# Substitutions in a nanobody against a Micrococcales cupin

The target is a cupin from Micrococcales, or possibly one domain of it.

Target sequence: MTEAPEPAVDLLADGEVLLAQARDGGRAQAVRLAFGQPGQRSLLLGLPAGGGLPDHDAPGPASLVCLAGEVVLSSEGRSWTLPAGSGRAIPQARHDVRADVDSICLLTVSID

Starting nanobody, numbered sequentially rather than by an antibody scheme: EVQLVESGGGLVQAGGSLRLSCVASGISVEEGWIAWYRQPPGNERDWVATILKKKINYADSVKGRFTVSRDNAKNTLYLQMNSLEPEDTATYYCWDMDNGIWGQGTLVTVSS

The two are predicted to dock like this:
């Protein structure tokens, strides 16, 4: 059985839309589920300058990729700067993301 | 459209208990990635707990005192708060990570 296939997502174009939505709403972020399967979610993040993701604990293995702009991932007193085109695993601990410039990121999380 | 509505806040003395509700529409609490945050007066929002599928994580400051549960039939997420302290005074919000949507919040005041 096949549902209609999901189209490929233009992450940068859709990310620019999310950035505009966050700026227009005065929000620190706009987020949309870009694609996923049972057990894995990829969230597209539009993070205007001065915005980010609030501190939280990861529910499972996760990664963060910066597609445009630059973000800082912080966890337990350590920080990693992620310019566009870079990514890394998110620590399995409390963490936050800060954007000093308008940024577009992809956050993927896996959970059973 | 996705909507989250918190309720159950109020005034309680230290050592007391409250149960907060987060009623969701447009998403399923059974499948959703939903978190509780709180914002103490004059401060930033603090992460409290996250639920995704069967995994529940708590901030250290509430571990052992707060419990997240759900009622799938009512599409409602609960936060049971026991042994409340004045430091727990805050507006409590639920947040849908998959869509970036906050509820309106419910105020909890813990008096000494």
């Amino acid at each position: 059985m096949t549902e209609a296939p999901e189209p490929a997502v233009d992450l940068l174009a859709d990310g620019e839309v999310l950035l505009a939505q966050a700026r227009d709403g005065g929000r620190a972020q706009a987020v949309r589920l870009a694609f996923g399967q049972p057990g894995q979610r990829s969230l597209l993040l539009g993070l205007p300058a001065g915005g980010g993701l609030p501190d939280h604990d990861a529910p499972g293995p996760a990664s963060l990729v910066c597609l445009a702009g630059e973000v800082v991932l912080s966890s337990e007193g350590r920080s990693w700067t992620l310019p566009a085109g870079s990514g890394r695993a998110i620590p399995q601990a409390r963490h936050d993301v800060r954007a000093d410039v308008d940024s577009i990121c992809l956050l993927t999380v896996s959970i059973d | 459209e996705v909507q989250l509505v918190e309720s159950g806040g109020g005034l309680v003395q230290a050592g007391g208990s409250l149960r907060l509700s987060c009623v969701a529409s447009g998403i399923s609490v059974e499948e959703g990635w939903i978190a509780w945050y709180r914002q103490p007066p004059g401060n930033e929002r603090d992460w409290v707990a996250t639920i995704l599928k069967k995994k529940i994580n708590y901030a250290d400051s509430v571990k052992g005192r707060f419990t997240v549960s759900r009622d799938n039939a009512k599409n409602t997420l609960y936060l049971q708060m026991n042994s409340l302290e004045p430091e727990d005074t805050a507006t409590y919000y639920c947040w849908d990570m998959d869509n970036g949507i906050w509820g309106q919040g419910t105020l909890v005041t813990v008096s000494s």

Every structure here is computed, and every statement about binding is inferred from those models, with nothing measured.

## Aspartate 98 to glutamate

The binder's Asp98, in the CDR3 loop, rests against the target's Arg41 and forms a salt bridge with it. Lengthening it to glutamate has little predicted consequence: binding holds.

Glu98 keeps the bridge and also reaches the target's Leu43, while the binder's Glu31 gains its own bridge to Arg41. Either acid apparently serves about equally well, and the starting design stays.

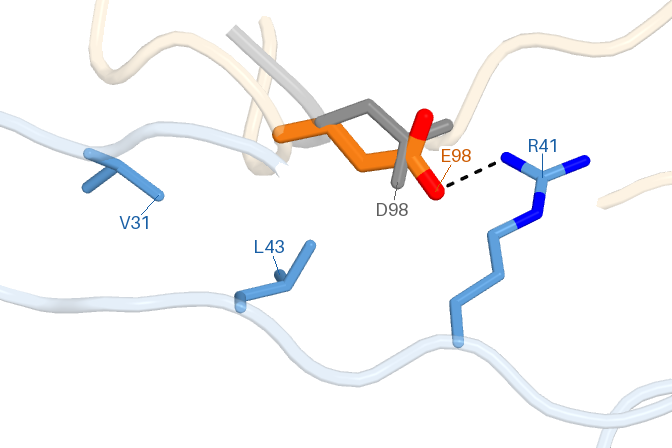
Aspartate 98 to glutamate beside Val31, Arg41 and Leu43, with the old side chain gray, the new one orange and target residues blue. These views use one predicted model apiece and draw its polar contacts as dashes; the description keeps to bonds found in a majority of the models.

## Asparagine 99 to leucine

Next along CDR3, Asn99 only grazes the target's Val31. With leucine in its place, predicted binding is impaired.

Leu99 comes no nearer to a real contact, so the contacts do not explain the loss. A hydrophobic side chain may simply be unhelpful where it finds nothing to cover. Asn99 stays.

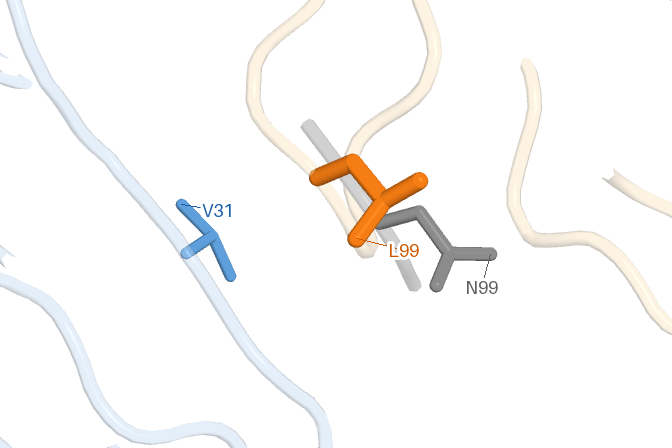
Asparagine 99 to leucine, with the target's Val31.

## Lysine 53 to tyrosine

The binder's Lys53, in CDR2, makes only glancing contact with the target's Asp112. If it were changed to tyrosine, binding would probably be improved.

Tyr53 lies against the target's Ile111. The likely benefit is that a ring covers this hydrophobic side chain, while a positive charge is removed from the neighbourhood of the target's Arg41. This variant becomes the best design so far.

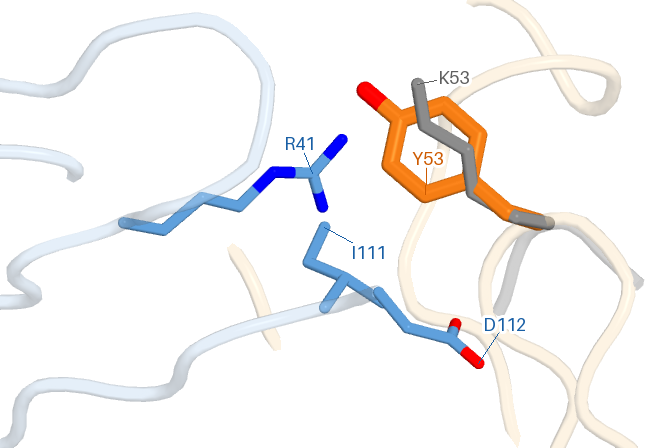
Lysine 53 to tyrosine, with the target's Arg41, Ile111 and Asp112.

## Leucine 52 to glutamate

Leu52, also in CDR2, sits against the target's Pro59 and Ile111. Replacing it with glutamate has a large predicted consequence: binding worsens sharply.

Glu52 keeps both contacts and even forms a salt bridge with the target's Arg41. A carboxylate between nonpolar groups must give up some of its water, however, and that probably costs more than the bridge repays. Leu52 is kept.

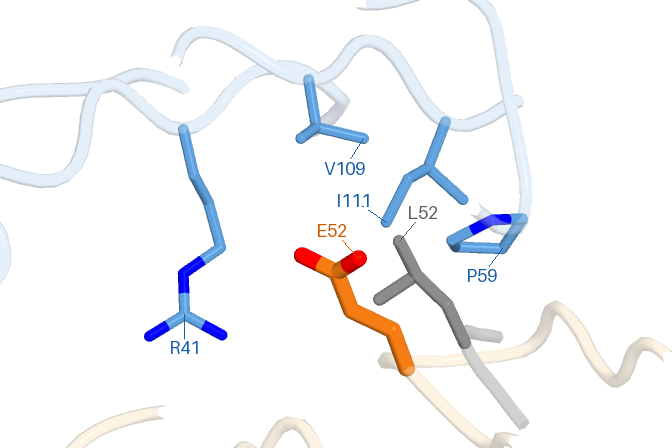
Leucine 52 to glutamate, with the target's Arg41, Pro59, Val109 and Ile111.

## Lysine 55 to asparagine and aspartate 98 to phenylalanine

In CDR2, Lys55 touches the target's Pro59, while Asp98 in CDR3 holds its salt bridge to Arg41. In the variant with asparagine at 55 and phenylalanine at 98, predicted binding is greatly improved.

Asn55 touches both Pro59 and Ile111 and hydrogen bonds to the backbone of the target's Asp112. Phe98 gives up the bridge, settles against the target's Val31, Arg32 and Leu43, and makes a backbone-to-backbone hydrogen bond with Val31.

The rest of the binder shifts too. Its Trp33 trades the target's Pro59 and Val109 for Val31, its Tyr53 reaches Arg41, and its Glu31 loses a hydrogen bond to that arginine. Covering the nonpolar face of the target's strands plausibly drives the gain, but this variant cannot divide the credit. Both substitutions are carried forward.

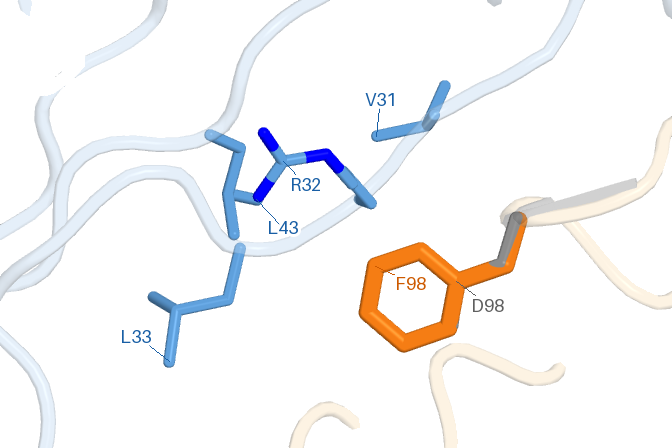
Aspartate 98 to phenylalanine, with the old binder laid onto the new pose and the target's Val31, Arg32, Leu33 and Leu43 drawn.

## Phenylalanine 98 to glutamate

The binder's Phe98 now covers the target's Val31, Arg32 and Leu43. If glutamate replaced it, binding would probably be compromised.

Glu98 retains the backbone hydrogen bond and the contact with Val31, and touches the target's Met1, but it leaves Arg32 and Leu43 and forms no bridge to Arg41. Since only position 98 changes, this suggests that the ring itself contributes. Phe98 stays.

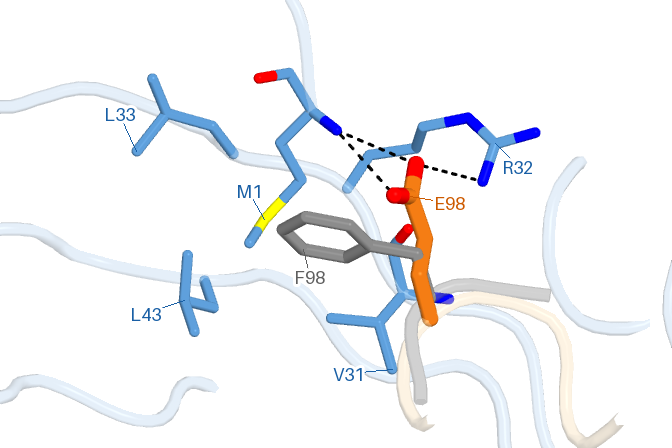
Phenylalanine 98 to glutamate, with the target's Met1, Val31, Arg32, Leu33 and Leu43.

## Leucine 52 to isoleucine and isoleucine 101 to phenylalanine

Leu52 contacts the target's Pro59 and Ile111, and Ile101 in CDR3 leans on the target's Arg27. With isoleucine at 52 and phenylalanine at 101, the predicted consequence is large: binding worsens considerably.

Both new residues keep the old partners. Elsewhere, the binder's Trp33 loses Val31 and Leu107 and its Asn55 loses Pro59, although its Met97 gains the target's Leu43 and Leu53. Isoleucine's branch near the backbone or the bulkier ring may disturb the fit, but neither can be singled out. Both are dropped.

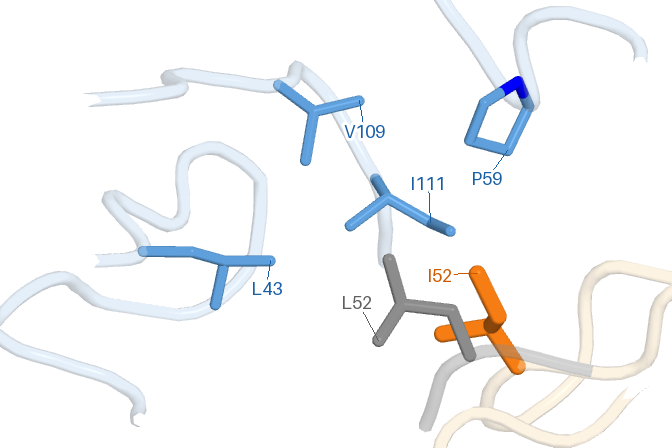
Leucine 52 to isoleucine, with the target's Leu43, Pro59, Val109 and Ile111.

## Glycine 100 to asparagine

Gly100, in CDR3, just brushes the target's Arg27 and Gln29. With asparagine there, predicted binding is severely impaired.

Asn100 makes fuller contact with both, but the binder's Trp95 loses Gln29 and its Trp33 loses Val31. Glycine takes little room and allows backbone angles that other residues resist, so a side chain here may push the loop out of place. Gly100 is retained.

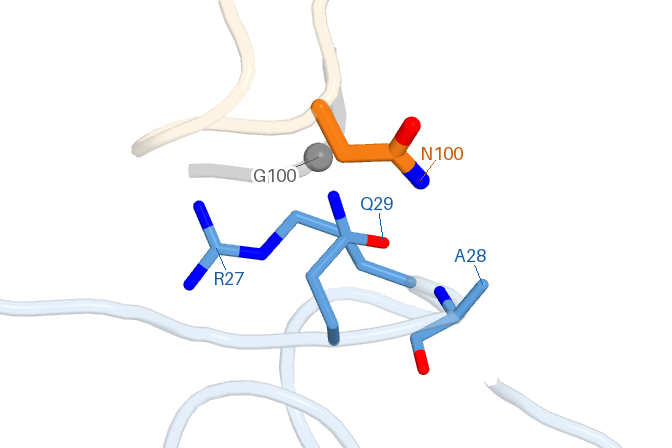
Glycine 100 to asparagine, with the target's Arg27, Ala28 and Gln29.

## Glycine 100 to tyrosine

The same Gly100 lies at the edge of the target's Arg27 and Gln29. If it became tyrosine, binding would probably be badly compromised.

The model finds no reliable placement for this variant, so there are no new contacts to interpret. Too little room for a ring is a reasonable guess, and the substitution is discarded.

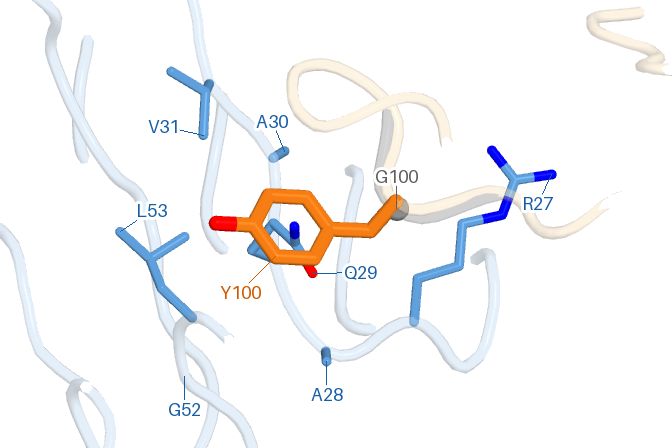
Glycine 100 to tyrosine, with the variant laid onto the earlier design's pose near the target's Arg27 to Val31, Gly52 and Leu53.

## Methionine 97 to phenylalanine

Met97, in CDR3, lies against the target's Pro54 and His56, and its backbone hydrogen bonds to Gln29. Changing it to phenylalanine has a clear predicted consequence: binding improves.

Phe97 keeps all these interactions, and the binder's framework residue Tyr37 adds contact with the target's Asp55. A flat, rigid ring probably fits against proline and histidine better than a flexible methionine does. This variant is now the best design so far.

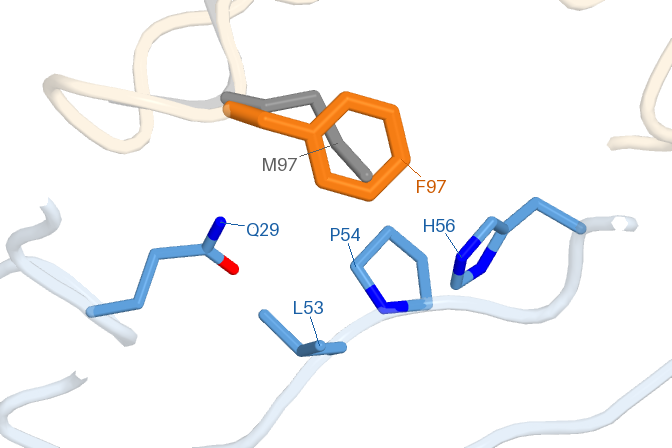
Methionine 97 to phenylalanine, with the target's Gln29, Leu53, Pro54 and His56.

## Tryptophan 95 to valine and glycine 100 to glutamate

Trp95, in CDR3, contacts the target's Gln29 and Pro54, while Gly100 skims Arg27 and Gln29. With valine at 95 and glutamate at 100, predicted binding is essentially unchanged.

Val95 has no lasting contact with the target. Glu100 lies along the target's Arg27, Ala28 and Gln29 and hydrogen bonds to the Ala28 backbone, and the binder's Leu52 gains Leu43 and Val109. Removing the bulky tryptophan may make room for a side chain at 100, or gains and losses may simply cancel. Neither substitution is adopted.

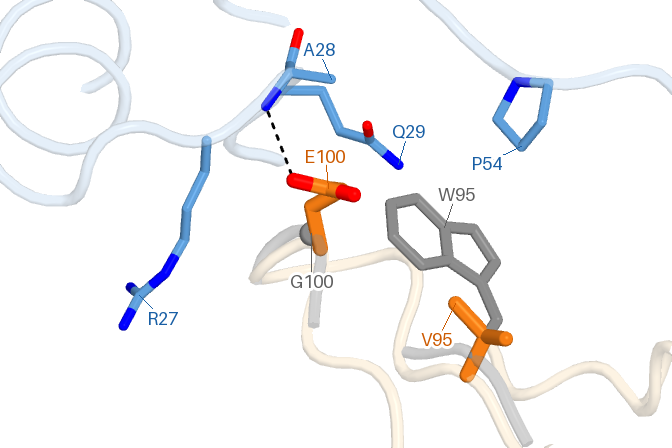
Tryptophan 95 to valine and glycine 100 to glutamate, with the target's Arg27, Ala28, Gln29 and Pro54.

## Phenylalanine 98 to glutamine and isoleucine 101 to aspartate

The binder's Phe98 covers the target's Val31, Arg32 and Leu43, and its Ile101 touches Arg27. If they became glutamine and aspartate respectively, binding would probably be compromised.

Gln98 keeps only the backbone hydrogen bond to Val31, while Asp101 adds a salt bridge to Arg27. Losing the ring is the likelier cause, given the result with Glu98, although the aspartate's own effect is unknown. The pair is dropped.

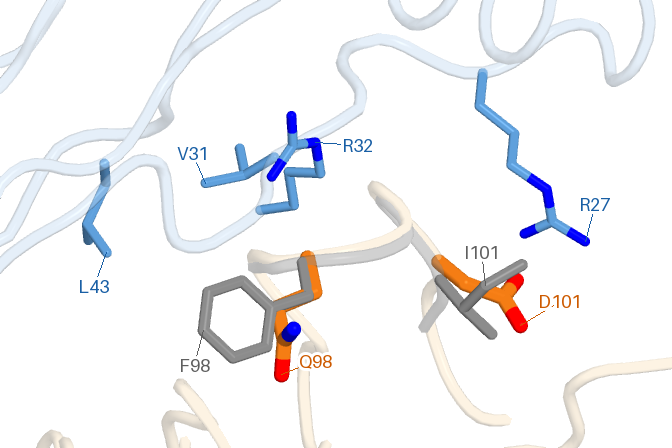
Phenylalanine 98 to glutamine and isoleucine 101 to aspartate, with the target's Arg27, Val31, Arg32 and Leu43.

## Phenylalanine 98 to tyrosine

Changing Phe98 to tyrosine adds a hydroxyl to the ring that meets the target's Val31, Arg32 and Leu43. The predicted consequence is negligible: binding holds.

Tyr98 loses Leu43 but keeps Val31, Arg32 and the backbone hydrogen bond. An aromatic ring against this strand seems to be what counts. With nothing gained, Phe98 remains.

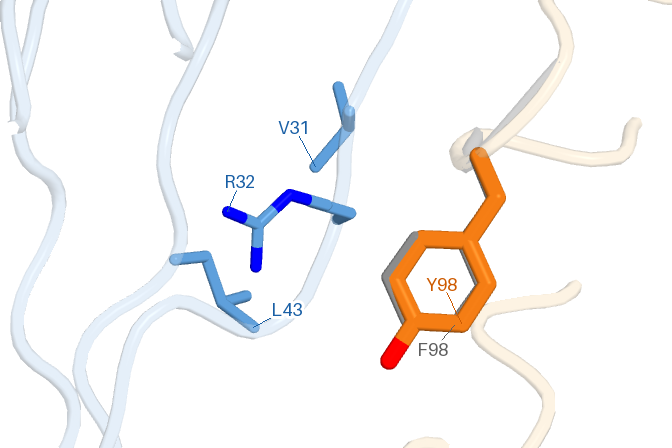
Phenylalanine 98 to tyrosine, with the target's Val31, Arg32 and Leu43.

## Tyrosine 53 to lysine and asparagine 55 to lysine

In CDR2, Tyr53 contacts the target's Arg41 and Ile111, and Asn55 contacts Pro59 and Ile111. With both starting lysines restored, predicted binding is impaired.

Lys53 still touches Ile111 but brings its positive charge close to Arg41, and Lys55 keeps only Pro59. Repulsion and poorer coverage of Ile111 could both contribute, so the effect of position 55 alone remains open. Tyr53 and Asn55 stay.

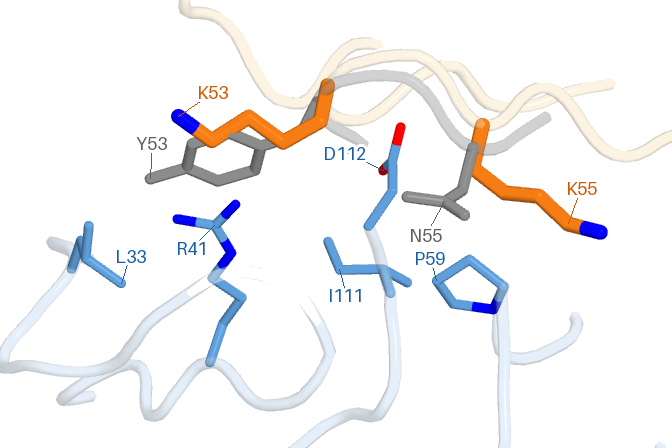
Tyrosine 53 to lysine and asparagine 55 to lysine, with the target's Leu33, Arg41, Pro59, Ile111 and Asp112.

## Tyrosine 53 to isoleucine

The binder's Tyr53 spans the target's Arg41 and Ile111. If isoleucine took its place, binding would probably be left much as it is.

Ile53 keeps both contacts, and the neighbouring Leu52 gains the target's Leu43. Neither the ring nor the hydroxyl appears essential, provided an uncharged side chain covers this spot. Tyr53 is retained.

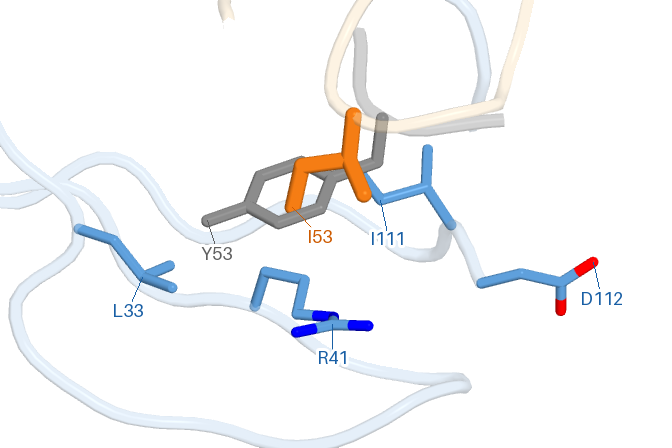
Tyrosine 53 to isoleucine, with the target's Leu33, Arg41, Ile111 and Asp112.

## Tyrosine 53 to phenylalanine and glycine 100 to glutamate

Tyr53 rests on the target's Arg41 and Ile111, while Gly100 lightly meets Arg27 and Gln29. With phenylalanine at 53 and glutamate at 100, the predicted consequence is large: binding worsens drastically.

No dependable bound structure emerges. Because isoleucine is tolerated at 53, suspicion falls on Glu100, which this time shares the loop with Trp95, but the pair does not establish that. Neither substitution is kept.

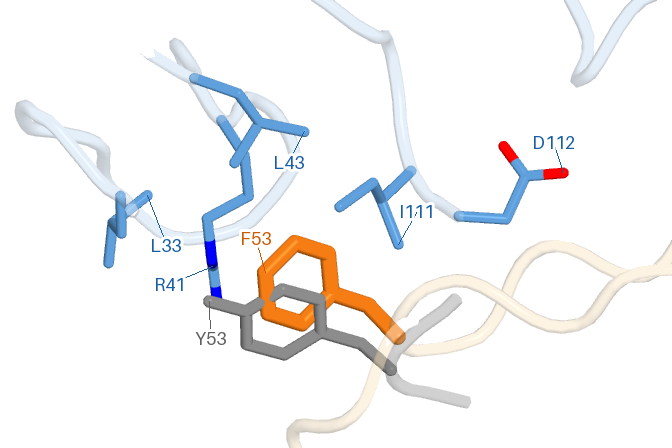
Tyrosine 53 to phenylalanine, with the target's Leu33, Arg41, Leu43, Ile111 and Asp112.

## Glycine 100 to arginine

Gly100 has only its faint contact with the target's Arg27 and Gln29. With arginine in its place, predicted binding is heavily impaired.

The model cannot settle on a trustworthy complex. Crowding is again plausible, perhaps aggravated by a positive charge near Arg27. Glycine stays.

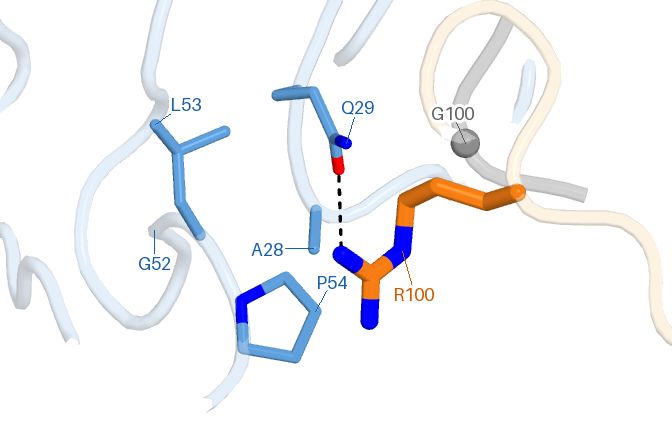
Glycine 100 to arginine, with the target's Ala28, Gln29, Gly52, Leu53 and Pro54.

## Glycine 100 to aspartate

Aspartate offers a short, negative side chain where Gly100 skirts the target's Arg27 and Gln29. If this substitution were made, binding would probably be seriously compromised.

Asp100 contacts both residues and hydrogen bonds to the backbone of the target's Ala28. Yet the binder's Trp95 loses Gln29, as it does with Asn100, and its Asn57 loses Pro59 and a hydrogen bond to the Asp57 backbone. The local gains seem to come at the expense of the wider fit, and Gly100 is kept.

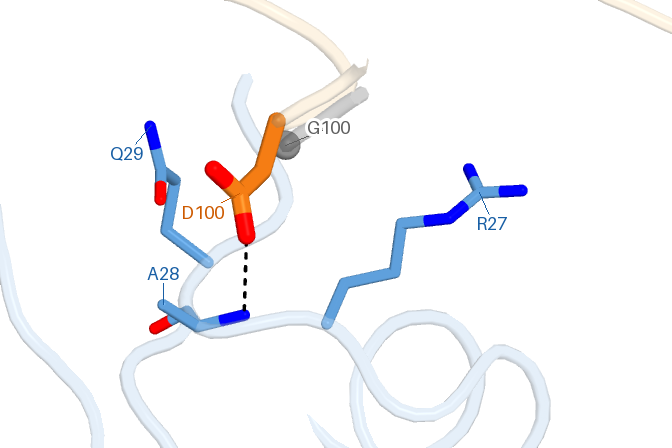
Glycine 100 to aspartate, with the target's Arg27, Ala28 and Gln29.

## The final design

The best design overall carries lysine 53 to tyrosine, lysine 55 to asparagine, methionine 97 to phenylalanine and aspartate 98 to phenylalanine. It is predicted to bind far better than the starting design, and its interface is modelled with confidence.

Final sequence: EVQLVESGGGLVQAGGSLRLSCVASGISVEEGWIAWYRQPPGNERDWVATILYKNINYADSVKGRFTVSRDNAKNTLYLQMNSLEPEDTATYYCWDFFNGIWGQGTLVTVSS

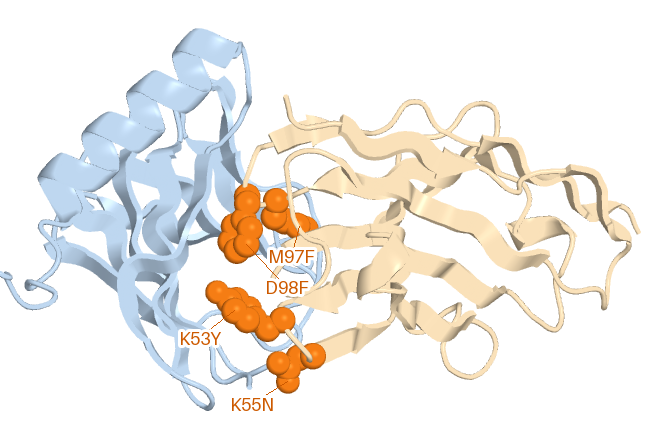
The whole final complex, with the target pale blue, the binder pale orange and side chains that differ from the start as orange spheres.

## What this target wants from a binder

In CDR3, the predictions favor aromatic side chains: phenylalanine at 97 against the target's Pro54 and His56, and phenylalanine or tyrosine at 98 against Val31 and Arg32. The backbone at these positions also hydrogen bonds to the target's Gln29 and Val31.

In CDR2, they favor leucine at 52 against Pro59 and Ile111, and an uncharged, largely hydrophobic residue such as tyrosine or isoleucine at 53. Asparagine suits 55, though it is never tested alone.

Several unvaried binder residues complete the modelled interface. Trp33 covers the target's Val31, Leu43 and Leu107, while Tyr37, Trp47 and Asn57 line the loop from Pro54 to Pro59, and Asp46 forms a salt bridge with Arg94.

The predictions disfavor glutamate at 52, lysine at 53, glutamate in place of the ring at 98, and leucine at 99. Position 100 is best left as glycine, since every replacement fares much worse while Trp95 is present. No variant that adds a salt bridge improves predicted binding, so the models favor close, uncharged packing over pairing charges with the target's arginines.